The target is small ribosomal subunit protein bS6.

Target sequence: MAKYEILYIIRPNIEEEAKNALVARFDSILTDNGATVVESKDWEKRRLAYEIQDFREGLYHVVNVEANDATALNEFDRLSKINGDILRHMIVKLDA

Starting antibody Fv, with heavy chain (HC) and light chain (LC) each numbered sequentially: VH: QVQLKQSDAELVKPGASVKISCKASGYTFTNRIMHWVKQKPEQGLDWIGYIDLDNGNIKYNEKFKDKVTLTADKSSSTASMHLNSLTSEDSAVYFCKRATVLKHYWGQGTTLTVSS VL: DILMTQSHKFMSTSVGDRVSITCKASQDIGELLAWYQQKPGRSPKVLIYSAFLRQTGVPDRFTGSGSGTDFTLTISNVQSEDLTDYFCQQFRDAPLTFGVGTKLELK

A model of the two together, with the target as the first chain:
């Protein structure tokens, strides 16, 4: 089982209930596709290294994931790219 | 705050073995993978491998597989690197390193000098 | 193995200038690249992780850009404490590999 860490950055002007729903939805994308979510937590609002979609800051969310293959990670990646509230994401395989 | 404390500098003779340790403190319950890196003057940095303190899984850079043995003690959050059959080519600063996406921690480095 | 190339071993600059340090990967690594600063006798310090994430405590004058194979660390308004060594590292695939570094010197 491989270990992954996901960071995604949410637009800073999202309403709190909408952010909670977004996080819950993306956690479910992982678990529905065979991954185990070990931890899913908010970090903090942070300045970005560069401007994204006219935002200079964002809400950082980090997910620690265990999976037997890349299926859940690929689906997360695909859906993150088309979600208008997610400014940026990255998926890091920790045991690479 | 997470801190990585490494064992003291070592002066050893060729042919000997040495153990370099790295103790993590302030640890969270997430990713517990510990990397090791070798730095020689003028030759830059080489990744040695990692050990996962949670499950004991190890990955070696093929370059170091016959030189290095990684071990861990989960209860003390301590990773150790054993180097065998030392030669002058093993003289370097060795670092332990732990990373999350947002936080990166390097030990202070352990200088190993192999001298006849 | 993924080779990381920093084409300039040395770069000269002046305090207040803008400088860009480059790093090229031998294959597509997406954004899985870190930038480090290292002062003599010290541990490396991460400045930028995953090409775009500025680390806690790192001044805004440090920015990272690039994706795929070509990456840039830019230092705007160079300060005297910035005149040291910088290197990149890929963390996409083992063995994890580093650039040989670029030393930023006073012109």
């Amino acid at each position: 089982m491989a270990k992954y860490e996901i960071l995604y950055i949410i637009r800073p002007n999202i309403e709190e209930e909408a952010k909670n729903a977004l996080v819950a939805r993306f956690d479910s994308i992982l678990t529905d596709n065979g991954a185990t979510v070990v931890e899913s937590k908010d970090w903090e609002k942070r300045r970005l290294a560069y401007e994204i979609q006219d935002f200079r800051e964002g809400l950082y969310h980090v997910v620690n994931v265990e999976a037997n293959d890349a299926t859940a990670l690929n689906e997360f990646d695909r859906l993150s790219k088309i979600n208008g509230d997610i400014l940026r994401h990255m998926i890091v395989k920790l045991d690479a | 705050q997470v801190q990585l404390k490494q064992s003291d500098a070592e002066l050893v003779k060729p042919g000997a073995s040495v153990k370099i340790s790295c103790k993590a403190s302030g640890y969270t319950f997430t990713n517990r993978i510990m990397h090791w890196v070798k730095q020689k003057p003028e030759q830059g940095l080489d990744w040695i491998g990692y050990i996962d303190l949670d499950n004991g899984n190890i990955k070696y850079n093929e370059k170091f597989k016959d030189k290095v043995t990684l071990t861990a003690d989960k209860s003390s959050s301590t990773a150790s690197m054993h180097l065998n059959s030392l030669t002058s080519e093993d003289s370097a600063v060795y670092f332990c390193k732990r990373a999350t996406v947002l936080k990166h921690y390097w030990g202070q480095g352990t200088t190993l000098t192999v001298s006849s | 193995d993924i080779l990381m190339t920093q084409s300039h071993k040395f770069m000269s600059t002046s305090v207040g200038d803008r400088v860009s340090i480059t790093c090229k990967a031998s294959q597509d690594i997406g954004e899985l690249l870190a930038w480090y600063q290292q002062k003599p006798g010290r541990s490396p310090k991460v400045l930028i992780y995953s090409a775009f994430l500025r680390q806690t405590g790192v001044p805004d004058r440090f920015t990272g850009s690039g994706s795929g194979t070509d990456f840039t660390l830019t230092i705007s308004n160079v300060q005297s404490e910035d005149l040291t060594d910088y290197f990149c590292q890929q963390f996409r695939d083992a063995p994890l590999t580093f650039g040989v570094g670029t030393k930023l010197e006073l012109k």

Every structure and effect on binding here comes from computation, not experiment.

Round 1 pairs HC Leu102Val with LC Ser50Asn. HC Leu102, in CDR-H3, rests against target Leu7, Trp43 and Tyr60, while LC Ser50, in CDR-L2, touches target Met90. (Residues without HC or LC are the target's.) With both replacements, the predicted complex is about as tight, so the starting design remains the incumbent. The valine trades Tyr60 for Val62 and the asparagine keeps Met90, apparently an even exchange.

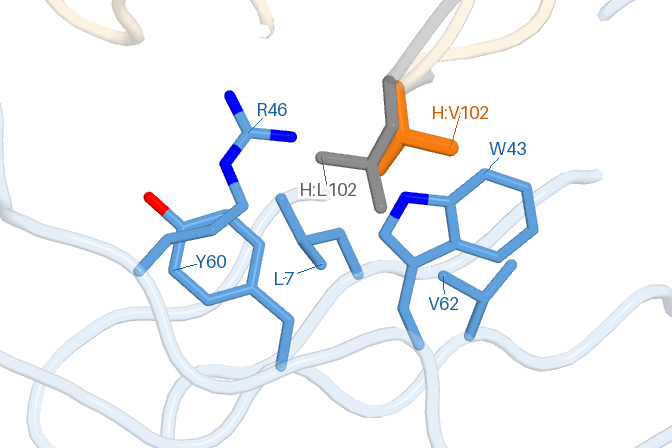
HC Leu102Val near Leu7, Trp43 and Tyr60, with the old side chain gray, the new one orange and target residues blue. Throughout, dashed lines are the polar contacts of just the one model drawn; the text goes by what most predictions agree on, which may be fewer bonds.

Round 2 tries HC Asn31His/Asp54Gln. The CDR-H1 asparagine touches Leu94, and the CDR-H2 aspartate forms a salt bridge with Lys3. Computed affinity seems lower than the incumbent's. No reliable pose emerges, but losing a negative charge beside Lys3 is a plausible cost.

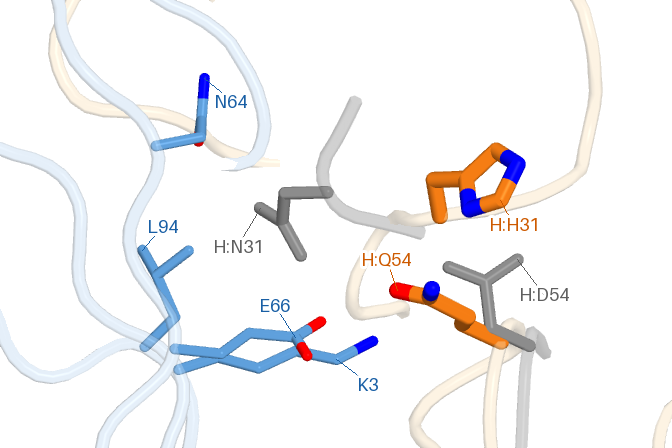
HC Asn31His/Asp54Gln, overlaid on the earlier pose, near Lys3 and Leu94.

Round 3 brings LC Leu32Ser/Tyr49His. The CDR-L1 leucine grazes Ile91 and Val92, and the framework tyrosine lies against Met90. Per the model, binding moves downward. The variant's placement is uncertain, though smaller, more polar side chains may suit this greasy strand poorly.

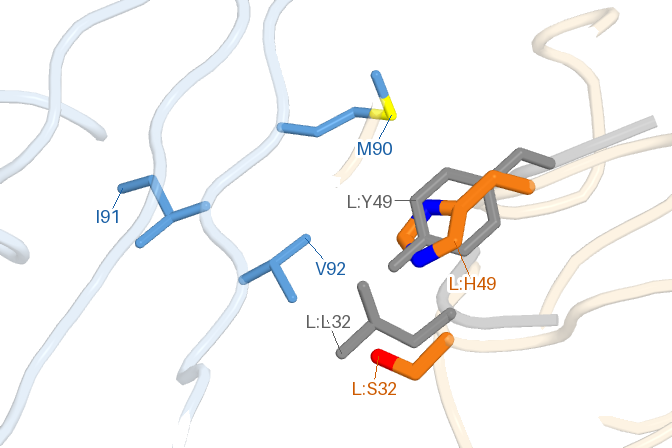
LC Leu32Ser/Tyr49His with Met90, Ile91 and Val92.

Round 4 combines HC Asp52Gln, at another CDR-H2 salt bridge to Lys3, with LC Leu53Trp, where the CDR-L2 leucine meets Leu7, Tyr60 and Met90. With these in place, predicted binding falls. The pose is unresolved, and either the lost charge or the bulky indole could be responsible.

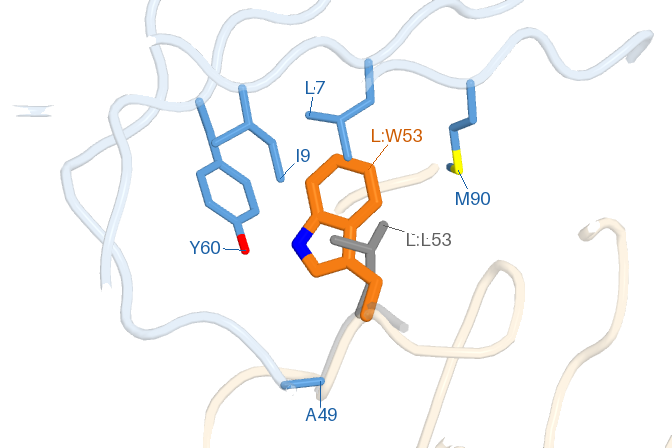
LC Leu53Trp, overlaid on the earlier pose, near Leu7, Tyr60 and Met90.

Round 5 introduces HC Thr30Pro/Lys103Arg. The CDR-H1 threonine touches Asn64, and the CDR-H3 lysine leans on Trp43. The modelled complex is tighter, and this variant becomes the incumbent. Proline adds contact with Glu39 and may stiffen its loop. Arginine keeps Trp43 but sits near the like-charged Lys41, and LC Tyr49 leaves Met90. Neither replacement can be credited alone.

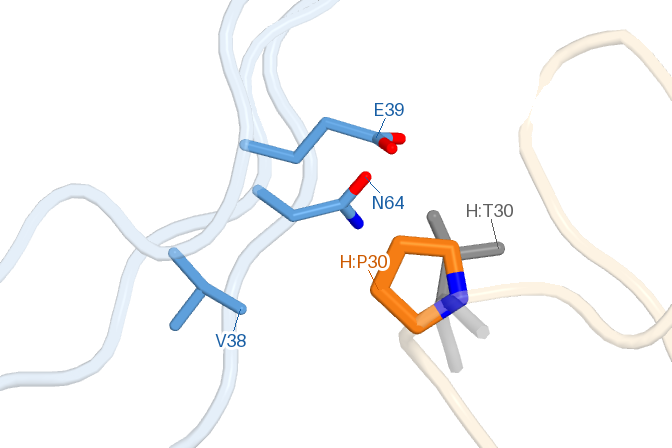
HC Thr30Pro beside Val38, Glu39 and Asn64.

Round 6 changes that arginine through HC Arg103Glu and adds LC Gln55Glu, at a CDR-L2 residue that just brushes Arg46. Predicted affinity appears higher, and both replacements carry forward. Neither glutamate holds a steady contact, but HC Thr28 gains a backbone hydrogen bond to Lys41 and contact with Trp43, while HC Phe29 settles against Lys41. Relieving repulsion near Lys41 may let CDR-H1 move in.

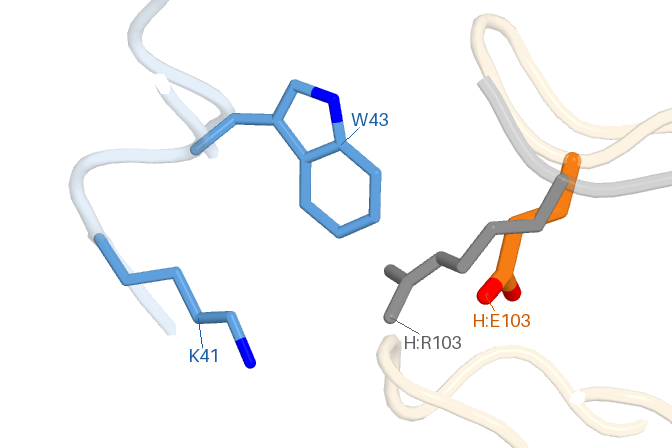
HC Arg103Glu with Lys41 and Trp43.

Round 7 tests HC Ile33Asn and LC Leu53Asn. The CDR-H1 isoleucine sits against Leu94 and Asp95, and the leucine now touches Met90. Modelled binding moves downward from the incumbent. The asparagines hydrogen-bond to the Leu94 backbone and Tyr60, respectively. However, HC Tyr50 loses its bond to the Asp95 backbone and HC Asp54 its bridge to Lys3. The new bonds seemingly fail to repay these losses and the missing nonpolar contact.

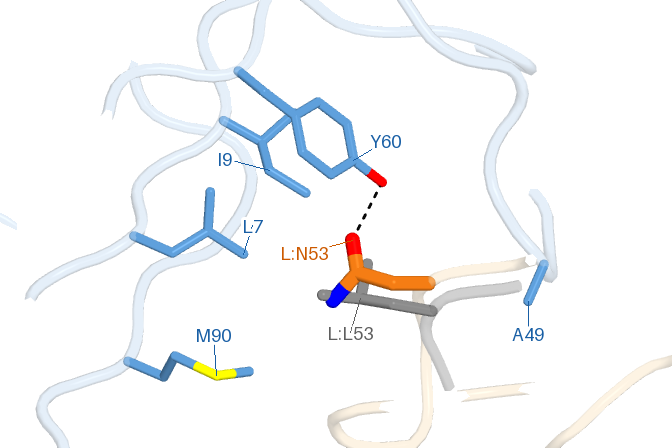
LC Leu53Asn near Tyr60 and Met90.

Round 8 makes HC Pro30Thr/Ile33Asp, altering residues that contact Val38, Glu39 and Asn64, and Leu94 and Asp95, respectively. With this pair, predicted binding falls steeply. There is no dependable pose, but an aspartate beside Asp95 could be repelled, compounding any cost of removing the proline.

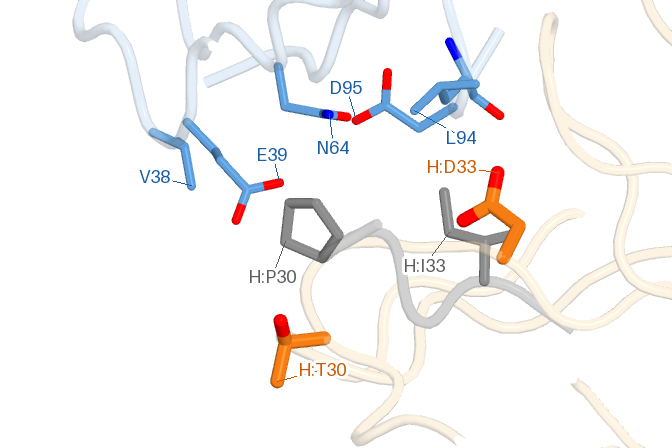
HC Pro30Thr/Ile33Asp, overlaid on the earlier pose, near Glu39, Asn64, Leu94 and Asp95.

Round 9 swaps the same proline through HC Pro30Asp, alongside LC Phe52His in CDR-L2, where the ring lies against Tyr50 and Arg88. The computed complex is weaker. The aspartate gains a backbone hydrogen bond to Glu39 but loses Asn64. The histidine keeps Tyr50 and hydrogen-bonds to Arg88, while LC Thr56 loses its bond to Arg46. An acid beside Glu39, or a less hydrophobic ring, may explain the decline.

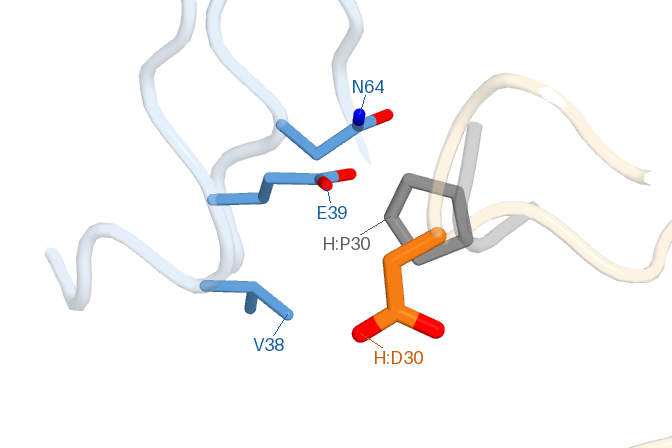
HC Pro30Asp beside Val38, Glu39 and Asn64.

Round 10 is HC Asn31Leu/Val101Ala. The asparagine touches Leu94. The CDR-H3 valine bonds to Glu5 through its backbone and nestles against Glu5, Leu7, Met90 and Val92. Predicted affinity is much lower than the incumbent's. The leucine adds Lys3 and Asn64, but HC Asp54 loses its salt bridge, and the alanine retains only Glu5. A methyl group probably leaves this hydrophobic patch underfilled.

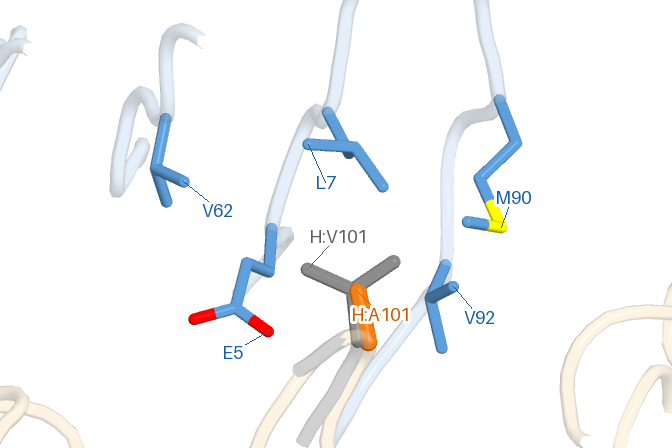
HC Val101Ala with Glu5, Leu7, Met90 and Val92.

Round 11 joins HC Ile33Arg, at the Leu94 and Asp95 contact, to LC Phe52Met, at the Tyr50 and Arg88 contact. Per the model, binding moves sharply downward. No trustworthy pose is available. Arginine may fit poorly despite the nearby acid, and methionine lacks a flat aromatic face.

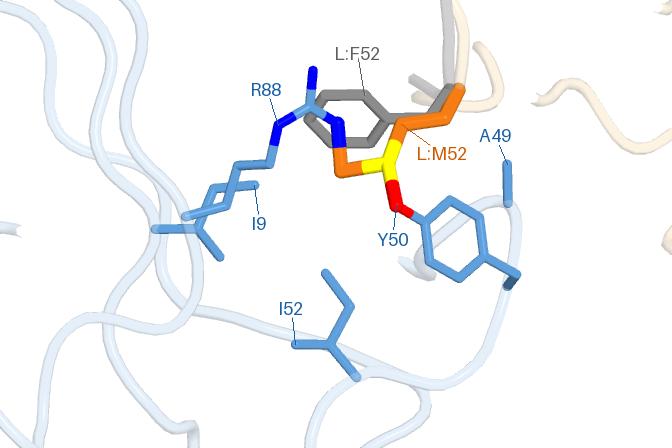
LC Phe52Met near Tyr50 and Arg88.

Round 12 applies HC Ala99Leu/Val101Leu in CDR-H3. The alanine skims Leu94, and the valine covers Glu5, Leu7, Met90 and Val92. With both in place, predicted binding rises, giving a new incumbent. HC Leu99 remains peripheral, whereas HC Leu101 keeps the valine's contacts and reaches Ile6. LC Leu32 closes on Val92, although HC Thr28 loses Trp43 and HC Thr100 loses a hydrogen bond to Glu5. Better filling of the patch is the likely reason, though the replacements are not tested separately.

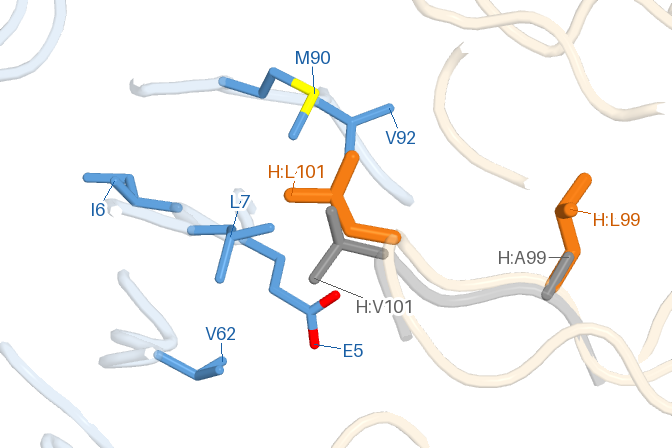
HC Ala99Leu/Val101Leu with Glu5, Ile6, Leu7, Met90 and Val92.

Round 13 tries LC Phe52Trp/Leu53Ile. The phenylalanine now contacts Ile9, Tyr50, Arg88 and Met90 and shares a backbone hydrogen bond with Ala49, while the leucine touches Tyr60. The modelled complex is essentially no different, and the incumbent stays. Tryptophan gives up Met90 and the Ala49 bond, isoleucine keeps Tyr60, and HC Thr28 and HC Thr100 pick up Trp43 and Glu5. Preserving aromatic and aliphatic character seems sufficient.

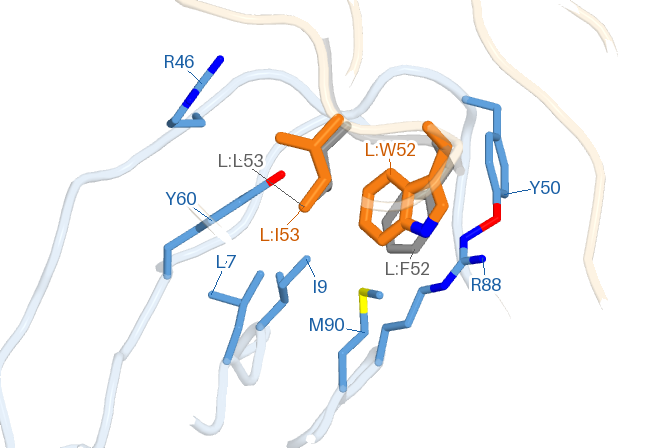
LC Phe52Trp/Leu53Ile near Ile9, Tyr50, Tyr60 and Arg88.

Round 14 introduces HC Tyr50Lys/Leu102Glu. The CDR-H2 tyrosine touches Asp95 and hydrogen-bonds to its backbone, and the leucine lies among Leu7, Trp43 and Tyr60. Computed affinity looks far lower. The pose is unsettled, but burying a charge among those hydrophobic residues would be costly, as might losing the tyrosine.

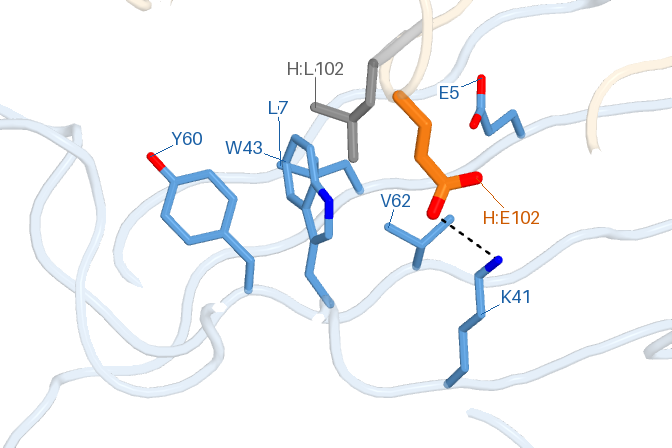
HC Leu102Glu among Leu7, Trp43 and Tyr60.

Round 15 combines LC Glu31Asp/Leu53Ile. The CDR-L1 glutamate forms a salt bridge with Arg88, and the leucine touches Tyr60. Predicted binding moves neither up nor down appreciably, leaving the incumbent in place. Aspartate keeps the bridge and touches Met90, isoleucine keeps Tyr60, and LC Tyr49 loses a hydrogen bond to Arg46. Charge appears to matter more than length opposite Arg88.

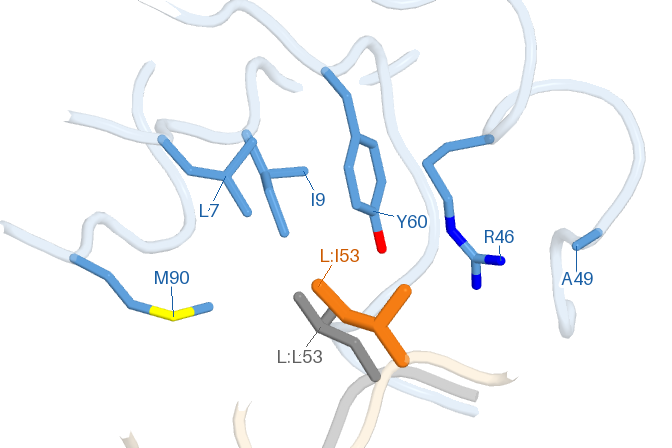
LC Leu53Ile near Leu7, Tyr60 and Met90.

Round 16 pairs HC Ile33Arg with LC Phe52Leu. The isoleucine contacts Leu94 and Asp95, and the phenylalanine spans Ile9, Tyr50, Arg88 and Met90. With these replacements, modelled binding falls heavily, and no credible pose results. As in round 11, the arginine arrives with the loss of the ring, so their effects cannot be separated.

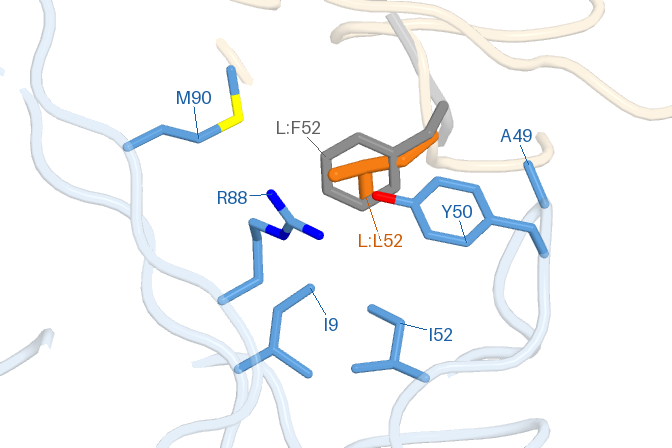
LC Phe52Leu near Ile9, Tyr50, Arg88 and Met90.

The best design is the round 12 incumbent, carrying HC Thr30Pro/Ala99Leu/Val101Leu/Lys103Glu and LC Gln55Glu. It is predicted to bind far better than the start, with a confidently modelled interface in which LC Glu55 now forms a salt bridge with Arg46.

Its sequence: VH: QVQLKQSDAELVKPGASVKISCKASGYTFPNRIMHWVKQKPEQGLDWIGYIDLDNGNIKYNEKFKDKVTLTADKSSSTASMHLNSLTSEDSAVYFCKRLTLLEHYWGQGTTLTVSS VL: DILMTQSHKFMSTSVGDRVSITCKASQDIGELLAWYQQKPGRSPKVLIYSAFLRETGVPDRFTGSGSGTDFTLTISNVQSEDLTDYFCQQFRDAPLTFGVGTKLELK

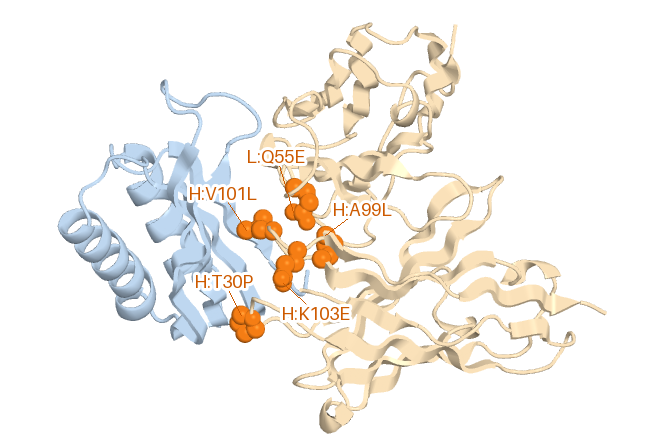
The final complex, with the target pale blue, the binder pale orange and side chains that differ from the start as orange spheres.

The predictions favor a hydrophobic center against this target's strands: leucine at HC 101 over Leu7, Met90 and Val92, and leucine or valine at HC 102 beside Trp43. Around it, they favor proline at HC 30, isoleucine at HC 33 and tyrosine at HC 50, along with phenylalanine or tryptophan at LC 52 and leucine or isoleucine at LC 53.

At the rim, they favor acids facing basic residues: HC 52 and 54 for Lys3, LC 31 for Arg88, LC 55 for Arg46 and LC 60 for Arg47. Since replacements come in pairs, individual preferences remain inferences. The modelled results argue against a positive charge near Lys41, a tiny side chain at HC 101, a charge at HC 33 or 102, and trading nonpolar contact for an extra hydrogen bond.